Client: The target is a hemerythrin-like domain-containing protein from Pseudomonadota.

Target sequence: MQKTSELIWQDAQHQVLFEILDDIRKPDSGTAVIQRLLEYTQTHFTLEERYMELVNFPGREVHIRAHDHFRDEIEKLLMHDQQYDALFMGVISTYLTEWLKRHVLGIDKDLEAFILASSVK

Starting minibinder: RRAAVRAAIRSARSERLREKYYAIYGFFLIGAGDDGDELARRLERLENFPEHAARDPDFAFPVDFLQRAPGASEAEIKSLARGLRDVVRAQ

The predicted pose of the binder on its target:
């Protein structure tokens, strides 16, 4: 993935998420890779949400709802089916990758700009 | 009821059609579990994705994804949703 943020930690964590999403479409992928995505998503979103609190980000509520929605989608995939075929795994990877691209190039840019303008940066 | 939906997906004639069904299943239906009323409700919202339904986070992005990535027209999305809803209600 091309660079997503001038914040080194944010861009690095975004790249890890995209790498896990690519791993979902690889042979031998399964619920273990989706579980890994969920765990790293929680780590990444927790750090962003802490920054939102530290800088009093005015878009915090809307941004957290987007985070909760993405996490909820991943959790649903883990709770109801234990194994998916390769075609479905490819659809999952493509869908979640497109969602994440829109998020990191969309509302994440507002958070990035606010953090860069703050003393916390 | 999910079994009937999965059976309909497996009988799809082409890989591209199966991809569209999988997107609908994975991102509109899987969260409903095996609750037939909730499955039908989600499919009715998708079948009638007017401005109100399109603003729902559960449907807005998945509808946009279906139109761009597998390339389903609005008419095709509505037709697929209607077909699956009929499958759910036939249970």

Consultant: Every structure and binding outcome here is computed rather than measured.

Client: True or false: Phe27→Tyr + Ala69→Val in the binder strengthens predicted binding.

Consultant: True, predicted binding improves, and this becomes the working design. In helix 2, Phe27 lies against the target's Ile92 and Tyr95, whereas Tyr27 keeps only Tyr95. In helix 4, Val69 grazes target Thr94, where alanine makes no steady contact. Neither replacement can be credited alone.

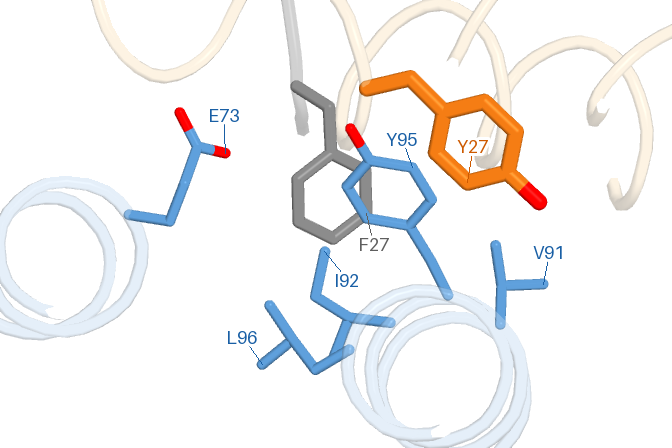
Phe27→Tyr, with the old side chain gray, the new one orange, and target residues including Ile92 and Tyr95 blue. These views use one predicted model apiece and draw its polar contacts as dashes; the description keeps to bonds found in a majority of the models.

Client: Would you expect Ile30→Ala + Pro62→Leu to loosen the binder's hold?

Consultant: Yes, the modelled hold loosens greatly, leaving no reliable bound arrangement. In the working design, Ile30 rests against target Leu77 and Tyr84, and Pro62 against target Tyr95. Disturbing either patch could be responsible.

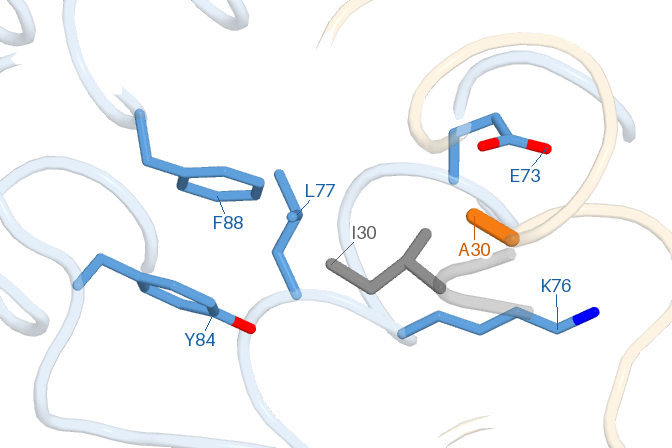
Ile30→Ala, with target Leu77, Tyr84 and Phe88.

Client: Does Arg68→Met impair predicted binding?

Consultant: Yes, severely, and the binder cannot be placed with confidence. The contacts don't explain this: Arg68, in helix 4, sits near the target's similarly charged Arg102, so removing its charge might have seemed harmless.

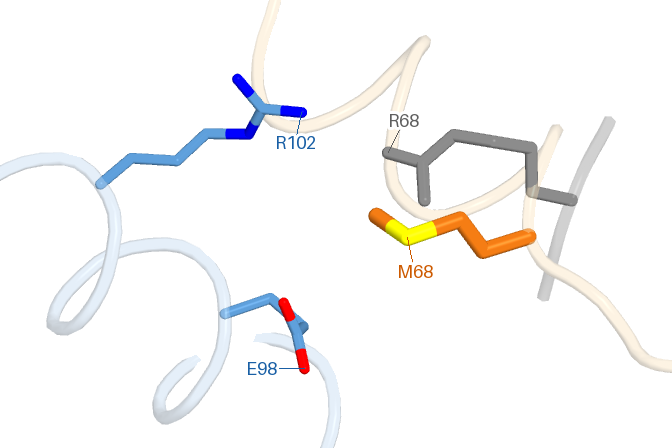
Arg68→Met, with target Glu98 and Arg102.

Client: Is predicted binding worse or better with Ile30→Ala alone?

Consultant: Far worse, with no dependable pose, so this replacement is damaging even with the binder's Pro62 intact. Alanine's methyl group is probably too small to fill the space beside target Leu77 and Tyr84.

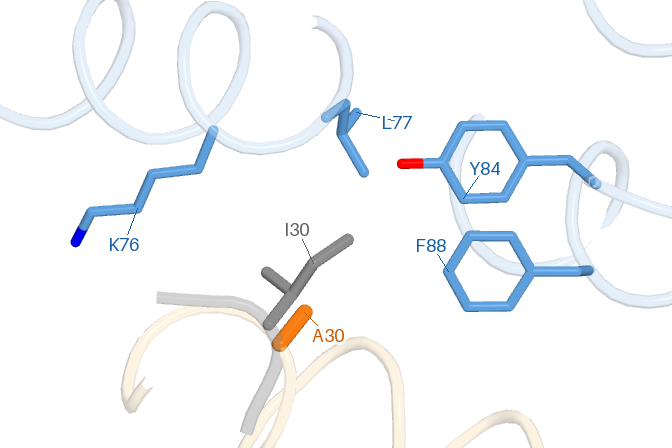
Ile30→Ala, with target Lys76, Leu77, Tyr84 and Phe88.

Client: True or false: Val69→Ser strengthens modelled binding.

Consultant: False; modelled binding gets much weaker, and the binder's placement becomes uncertain. Val69 only brushes target Thr94. A nonpolar side chain may suit this spot or support helix 4, but so light a contact hardly explains the size of the loss.

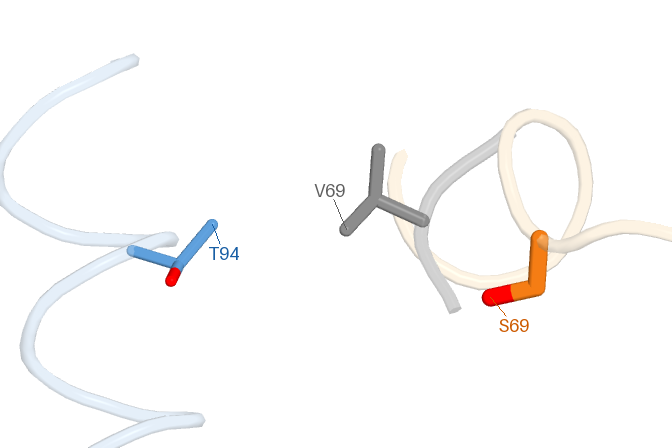
Val69→Ser overlaid on the working design's pose, beside target Thr94.

Client: Would you expect Arg6→Ser + Arg18→Leu to loosen the hold?

Consultant: Yes, it is predicted to loosen sharply, with no convincing complex. Arg6, in helix 1, hydrogen-bonds to the target's Gln82 and the backbone of Gln83, while Arg18, in helix 2, leans on target Leu87. Shorter side chains may fail to reach these partners, though the two effects can't be separated.

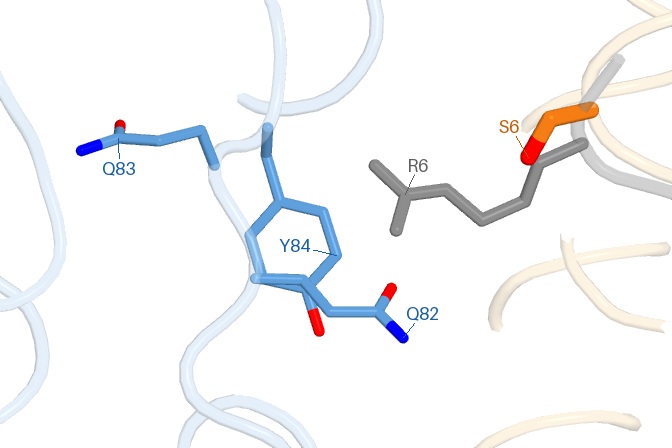
Arg6→Ser overlaid on the working design's pose, with target Gln82, Gln83 and Tyr84.

Client: Does Glu19→Tyr impair computed binding?

Consultant: Yes, heavily, and no trustworthy pose emerges. Glu19, in helix 2, just skims target Leu87 and Val91. A bulky ring might not fit there, but those faint contacts leave the cause open.

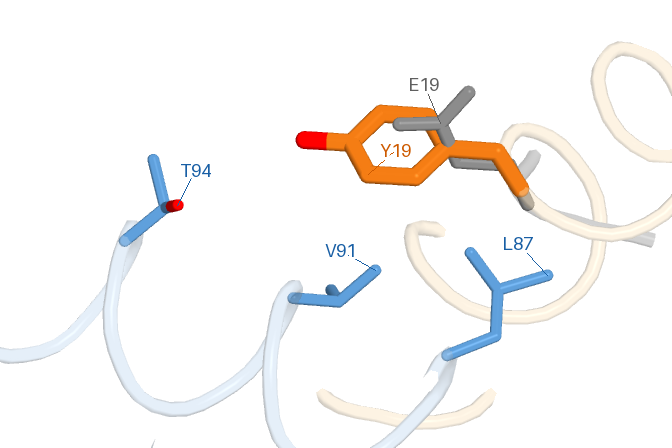
Glu19→Tyr, with target Leu87, Val91 and Thr94.

Client: Is predicted binding worse or better with Arg6→Leu + Pro62→Lys?

Consultant: Better, and both join the working design. Leu6 gives up arginine's hydrogen bonds but still touches target Gln82. Lys62, in helix 4, keeps proline's contact with target Tyr95 and adds a salt bridge to target Glu73. The binder's Arg42 also ceases to sit near the like charge of target Lys76. The new charge pair is a plausible contributor, though neither replacement is tested alone.

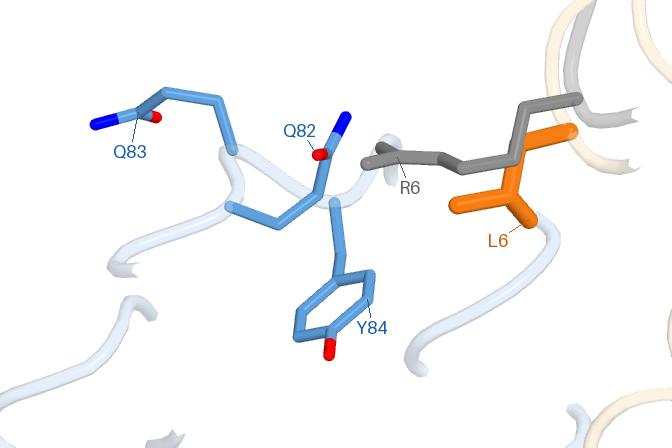
Arg6→Leu, with target Gln82, Gln83 and Tyr84.

Client: True or false: Tyr25→His strengthens predicted binding.

Consultant: False; predicted binding gets weaker. Either ring reaches from helix 2 to target Phe88, but the smaller, more polar histidine probably covers that hydrophobic side chain less well. A new hydrogen bond from binder Arg10 to the backbone of target Gln83 doesn't make up the difference.

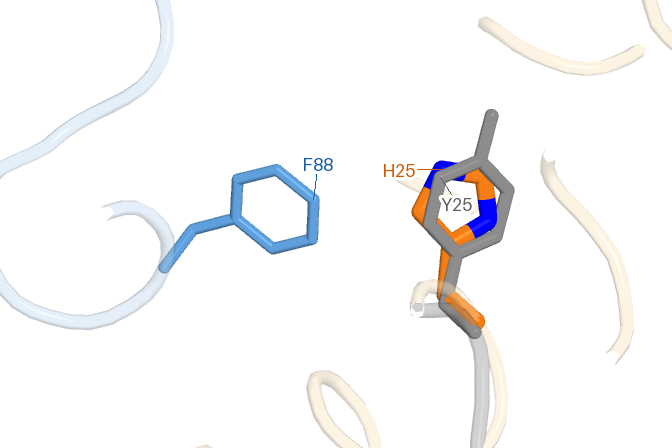
Tyr25→His, with target Phe88.

Client: Would you expect Tyr27→Ile to loosen the hold?

Consultant: No, it tightens the modelled hold, so Ile27 enters the working design. Like tyrosine, it sits against target Tyr95. Elsewhere, binder Glu19 regains its packing with target Val91, and binder Ile30 with target Tyr84. A compact hydrophobic side chain may let helix 2 settle more snugly.

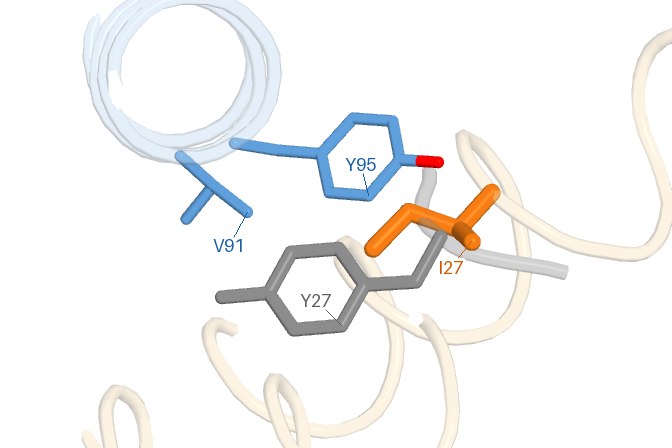
Tyr27→Ile, with target Val91 and Tyr95.

Client: Does Phe65→Tyr impair predicted binding?

Consultant: No; predicted binding stays about the same, and the working design keeps Phe65. That helix 4 ring lies across target Thr94, Tyr95 and Glu98. Tyrosine adds a hydrogen bond to the backbone of Tyr95 but loses Thr94, and binder Phe61 loses Glu98. The gains and losses seem to cancel.

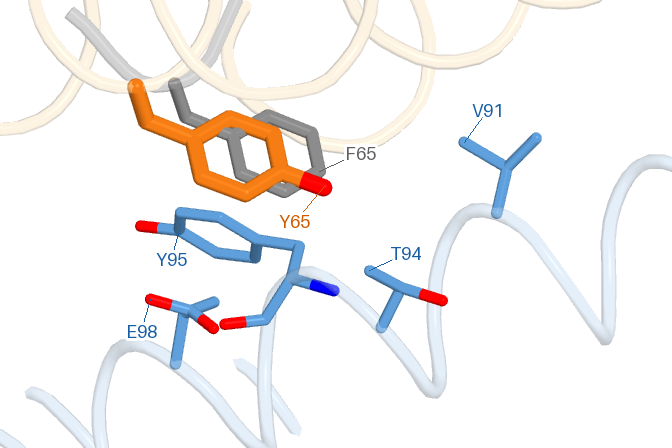
Phe65→Tyr, with target Thr94, Tyr95 and Glu98.

Client: Is modelled binding worse or better with Glu19→Leu + Tyr22→Ile?

Consultant: Much worse, with no credible placement. In helix 2, Glu19 meets target Leu87 and Val91, while Tyr22 hydrogen-bonds to target Asp85 and nestles against Leu87 and Phe88. Isoleucine offers neither the hydroxyl nor the flat ring, which could matter, but Leu19 may share the blame.

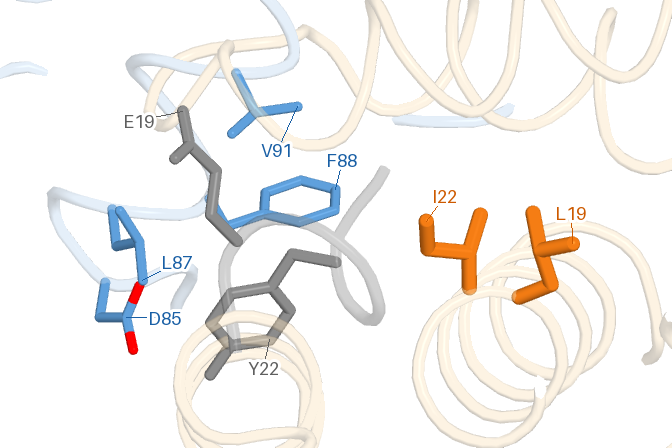
Glu19→Leu + Tyr22→Ile overlaid on the working design's pose, with target Asp85, Leu87, Phe88 and Val91.

Client: True or false: Tyr22→Phe + Phe61→Lys strengthens computed binding.

Consultant: False; computed binding gets far weaker, and the pose is uncertain. Phe22 lacks the hydroxyl for bonding to target Asp85. Phe61, in helix 4, contacts the target's Tyr95, Glu98, Trp99 and Arg102, so lysine would remove aromatic packing and bring positive charge near that arginine. Either replacement could account for the drop.

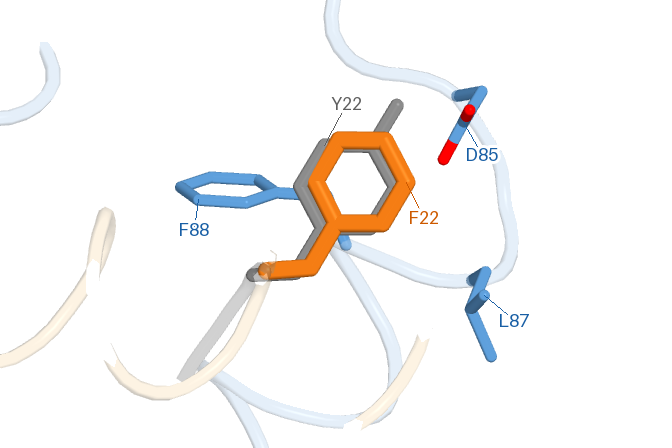
Tyr22→Phe overlaid on the working design's pose, with target Asp85, Leu87 and Phe88.

Client: Would you expect Ile27→His to loosen the hold?

Consultant: Yes, the predicted hold loosens a great deal. Histidine still meets target Tyr95, but binder Glu19 loses target Val91 and binder Phe61 loses target Glu98. Touching Tyr95 is apparently not enough; a polar ring may sit poorly there and unsettle the surrounding packing.

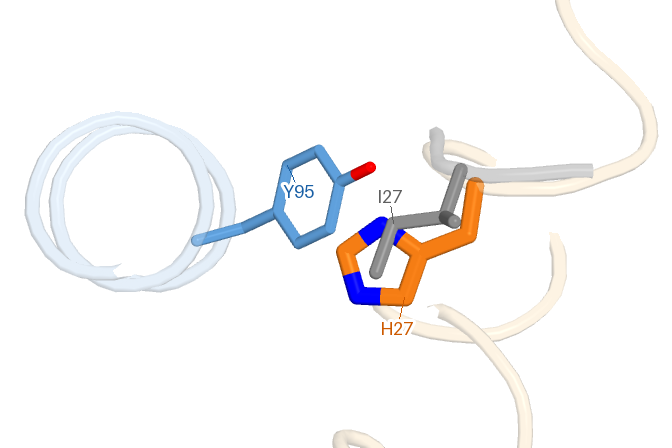
Ile27→His, with target Tyr95.

Client: Does Ile30→Asp impair modelled binding?

Consultant: Yes, modelled binding is impaired. Ile30 fits against target Lys76, Leu77 and Tyr84, and its backbone hydrogen-bonds to target His80. Aspartate touches Lys76 and bonds to His80 but loses Leu77 and Tyr84, and binder Lys62 loses its bridge to target Glu73. Together with the alanine variant, this suggests the site needs hydrophobic bulk.

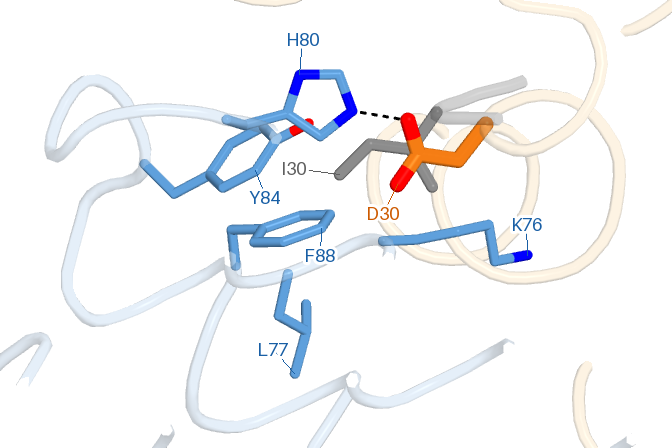
Ile30→Asp, with target Lys76, Leu77, His80 and Tyr84.

Client: Is predicted binding worse or better with Tyr25→Ser + Arg68→His?

Consultant: Worse. In the current working design, Tyr25 rests on target Phe88 and Arg68 forms a salt bridge with target Glu98. Neither new side chain keeps a steady contact, probably because both are shorter. How the cost divides between them is unknown.

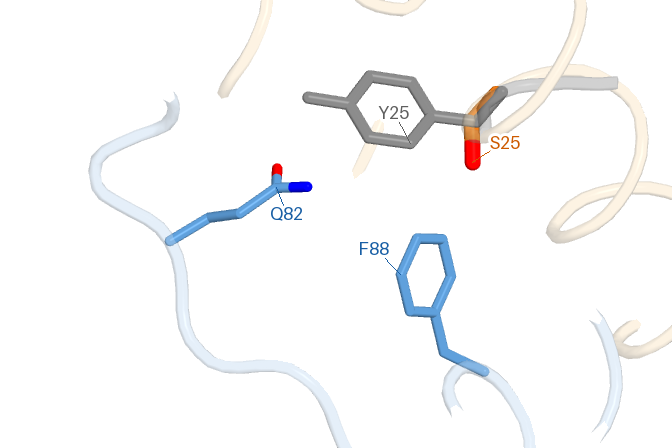
Tyr25→Ser, with target Gln82 and Phe88.

Client: True or false: Phe65→Val strengthens predicted binding.

Consultant: False; predicted binding weakens. Valine still reaches target Tyr95 and Glu98 but not Thr94, and the binder's Glu19, Ile30 and Phe61 each lose a contact. Since tyrosine is tolerated here, the site seems to prefer a broad aromatic ring.

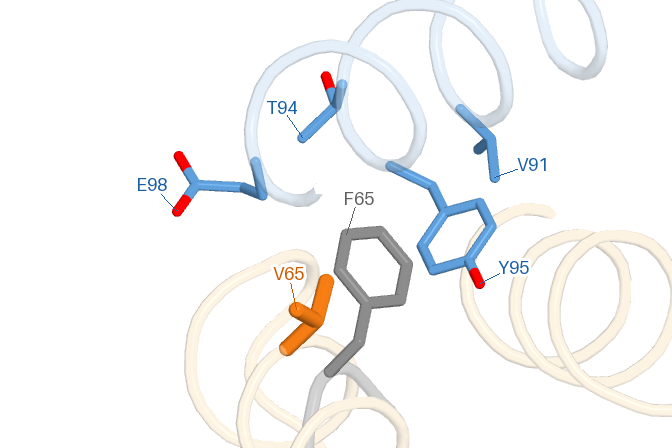
Phe65→Val, with target Val91, Thr94, Tyr95 and Glu98.

Client: Which design comes out best overall?

Consultant: The working design carrying Arg6→Leu + Phe27→Ile + Pro62→Lys + Ala69→Val relative to the start. Its predicted binding is far better than the starting binder's, and its interface is modelled with confidence.

Final sequence: RRAAVLAAIRSARSERLREKYYAIYGIFLIGAGDDGDELARRLERLENFPEHAARDPDFAFKVDFLQRVPGASEAEIKSLARGLRDVVRAQ

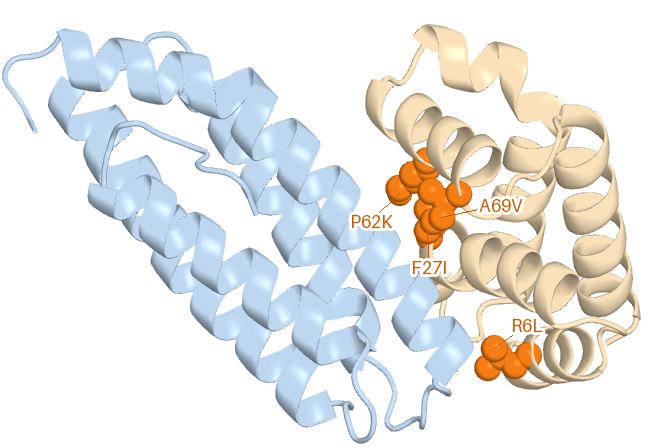
The whole final complex, with the target pale blue, the binder pale orange, and side chains that differ from the start as orange spheres.

Client: What does this target want from a binder?

Consultant: The predictions favor hydrophobic packing from two helices, supported by polar pairings. On binder helix 2, they favor isoleucine at 27 against target Tyr95, hydrophobic bulk at 30 against target Leu77 and Tyr84, and tyrosine at 25 over target Phe88. Binder Tyr22 combines ring packing with a hydrogen bond to target Asp85, although it is only ever replaced alongside another residue.

On helix 4, they favor an aromatic ring at 65 across target Thr94, Tyr95 and Glu98, and valine over serine at 69. Binder Arg68 and Lys62 offer long, positive side chains to target Glu98 and Glu73 respectively, while binder Phe61 meets target Tyr95 and Trp99. The evidence for Phe61 and Lys62 comes only from paired replacements, as does that for Leu6 in helix 1.

The predictions argue against shrinking the binder's side chain at 30 or 65, putting histidine at 25 or 27, placing aspartate at 30 or tyrosine at 19, and trading Arg68 for methionine. They also give little reason to sacrifice packing for an extra hydrogen bond.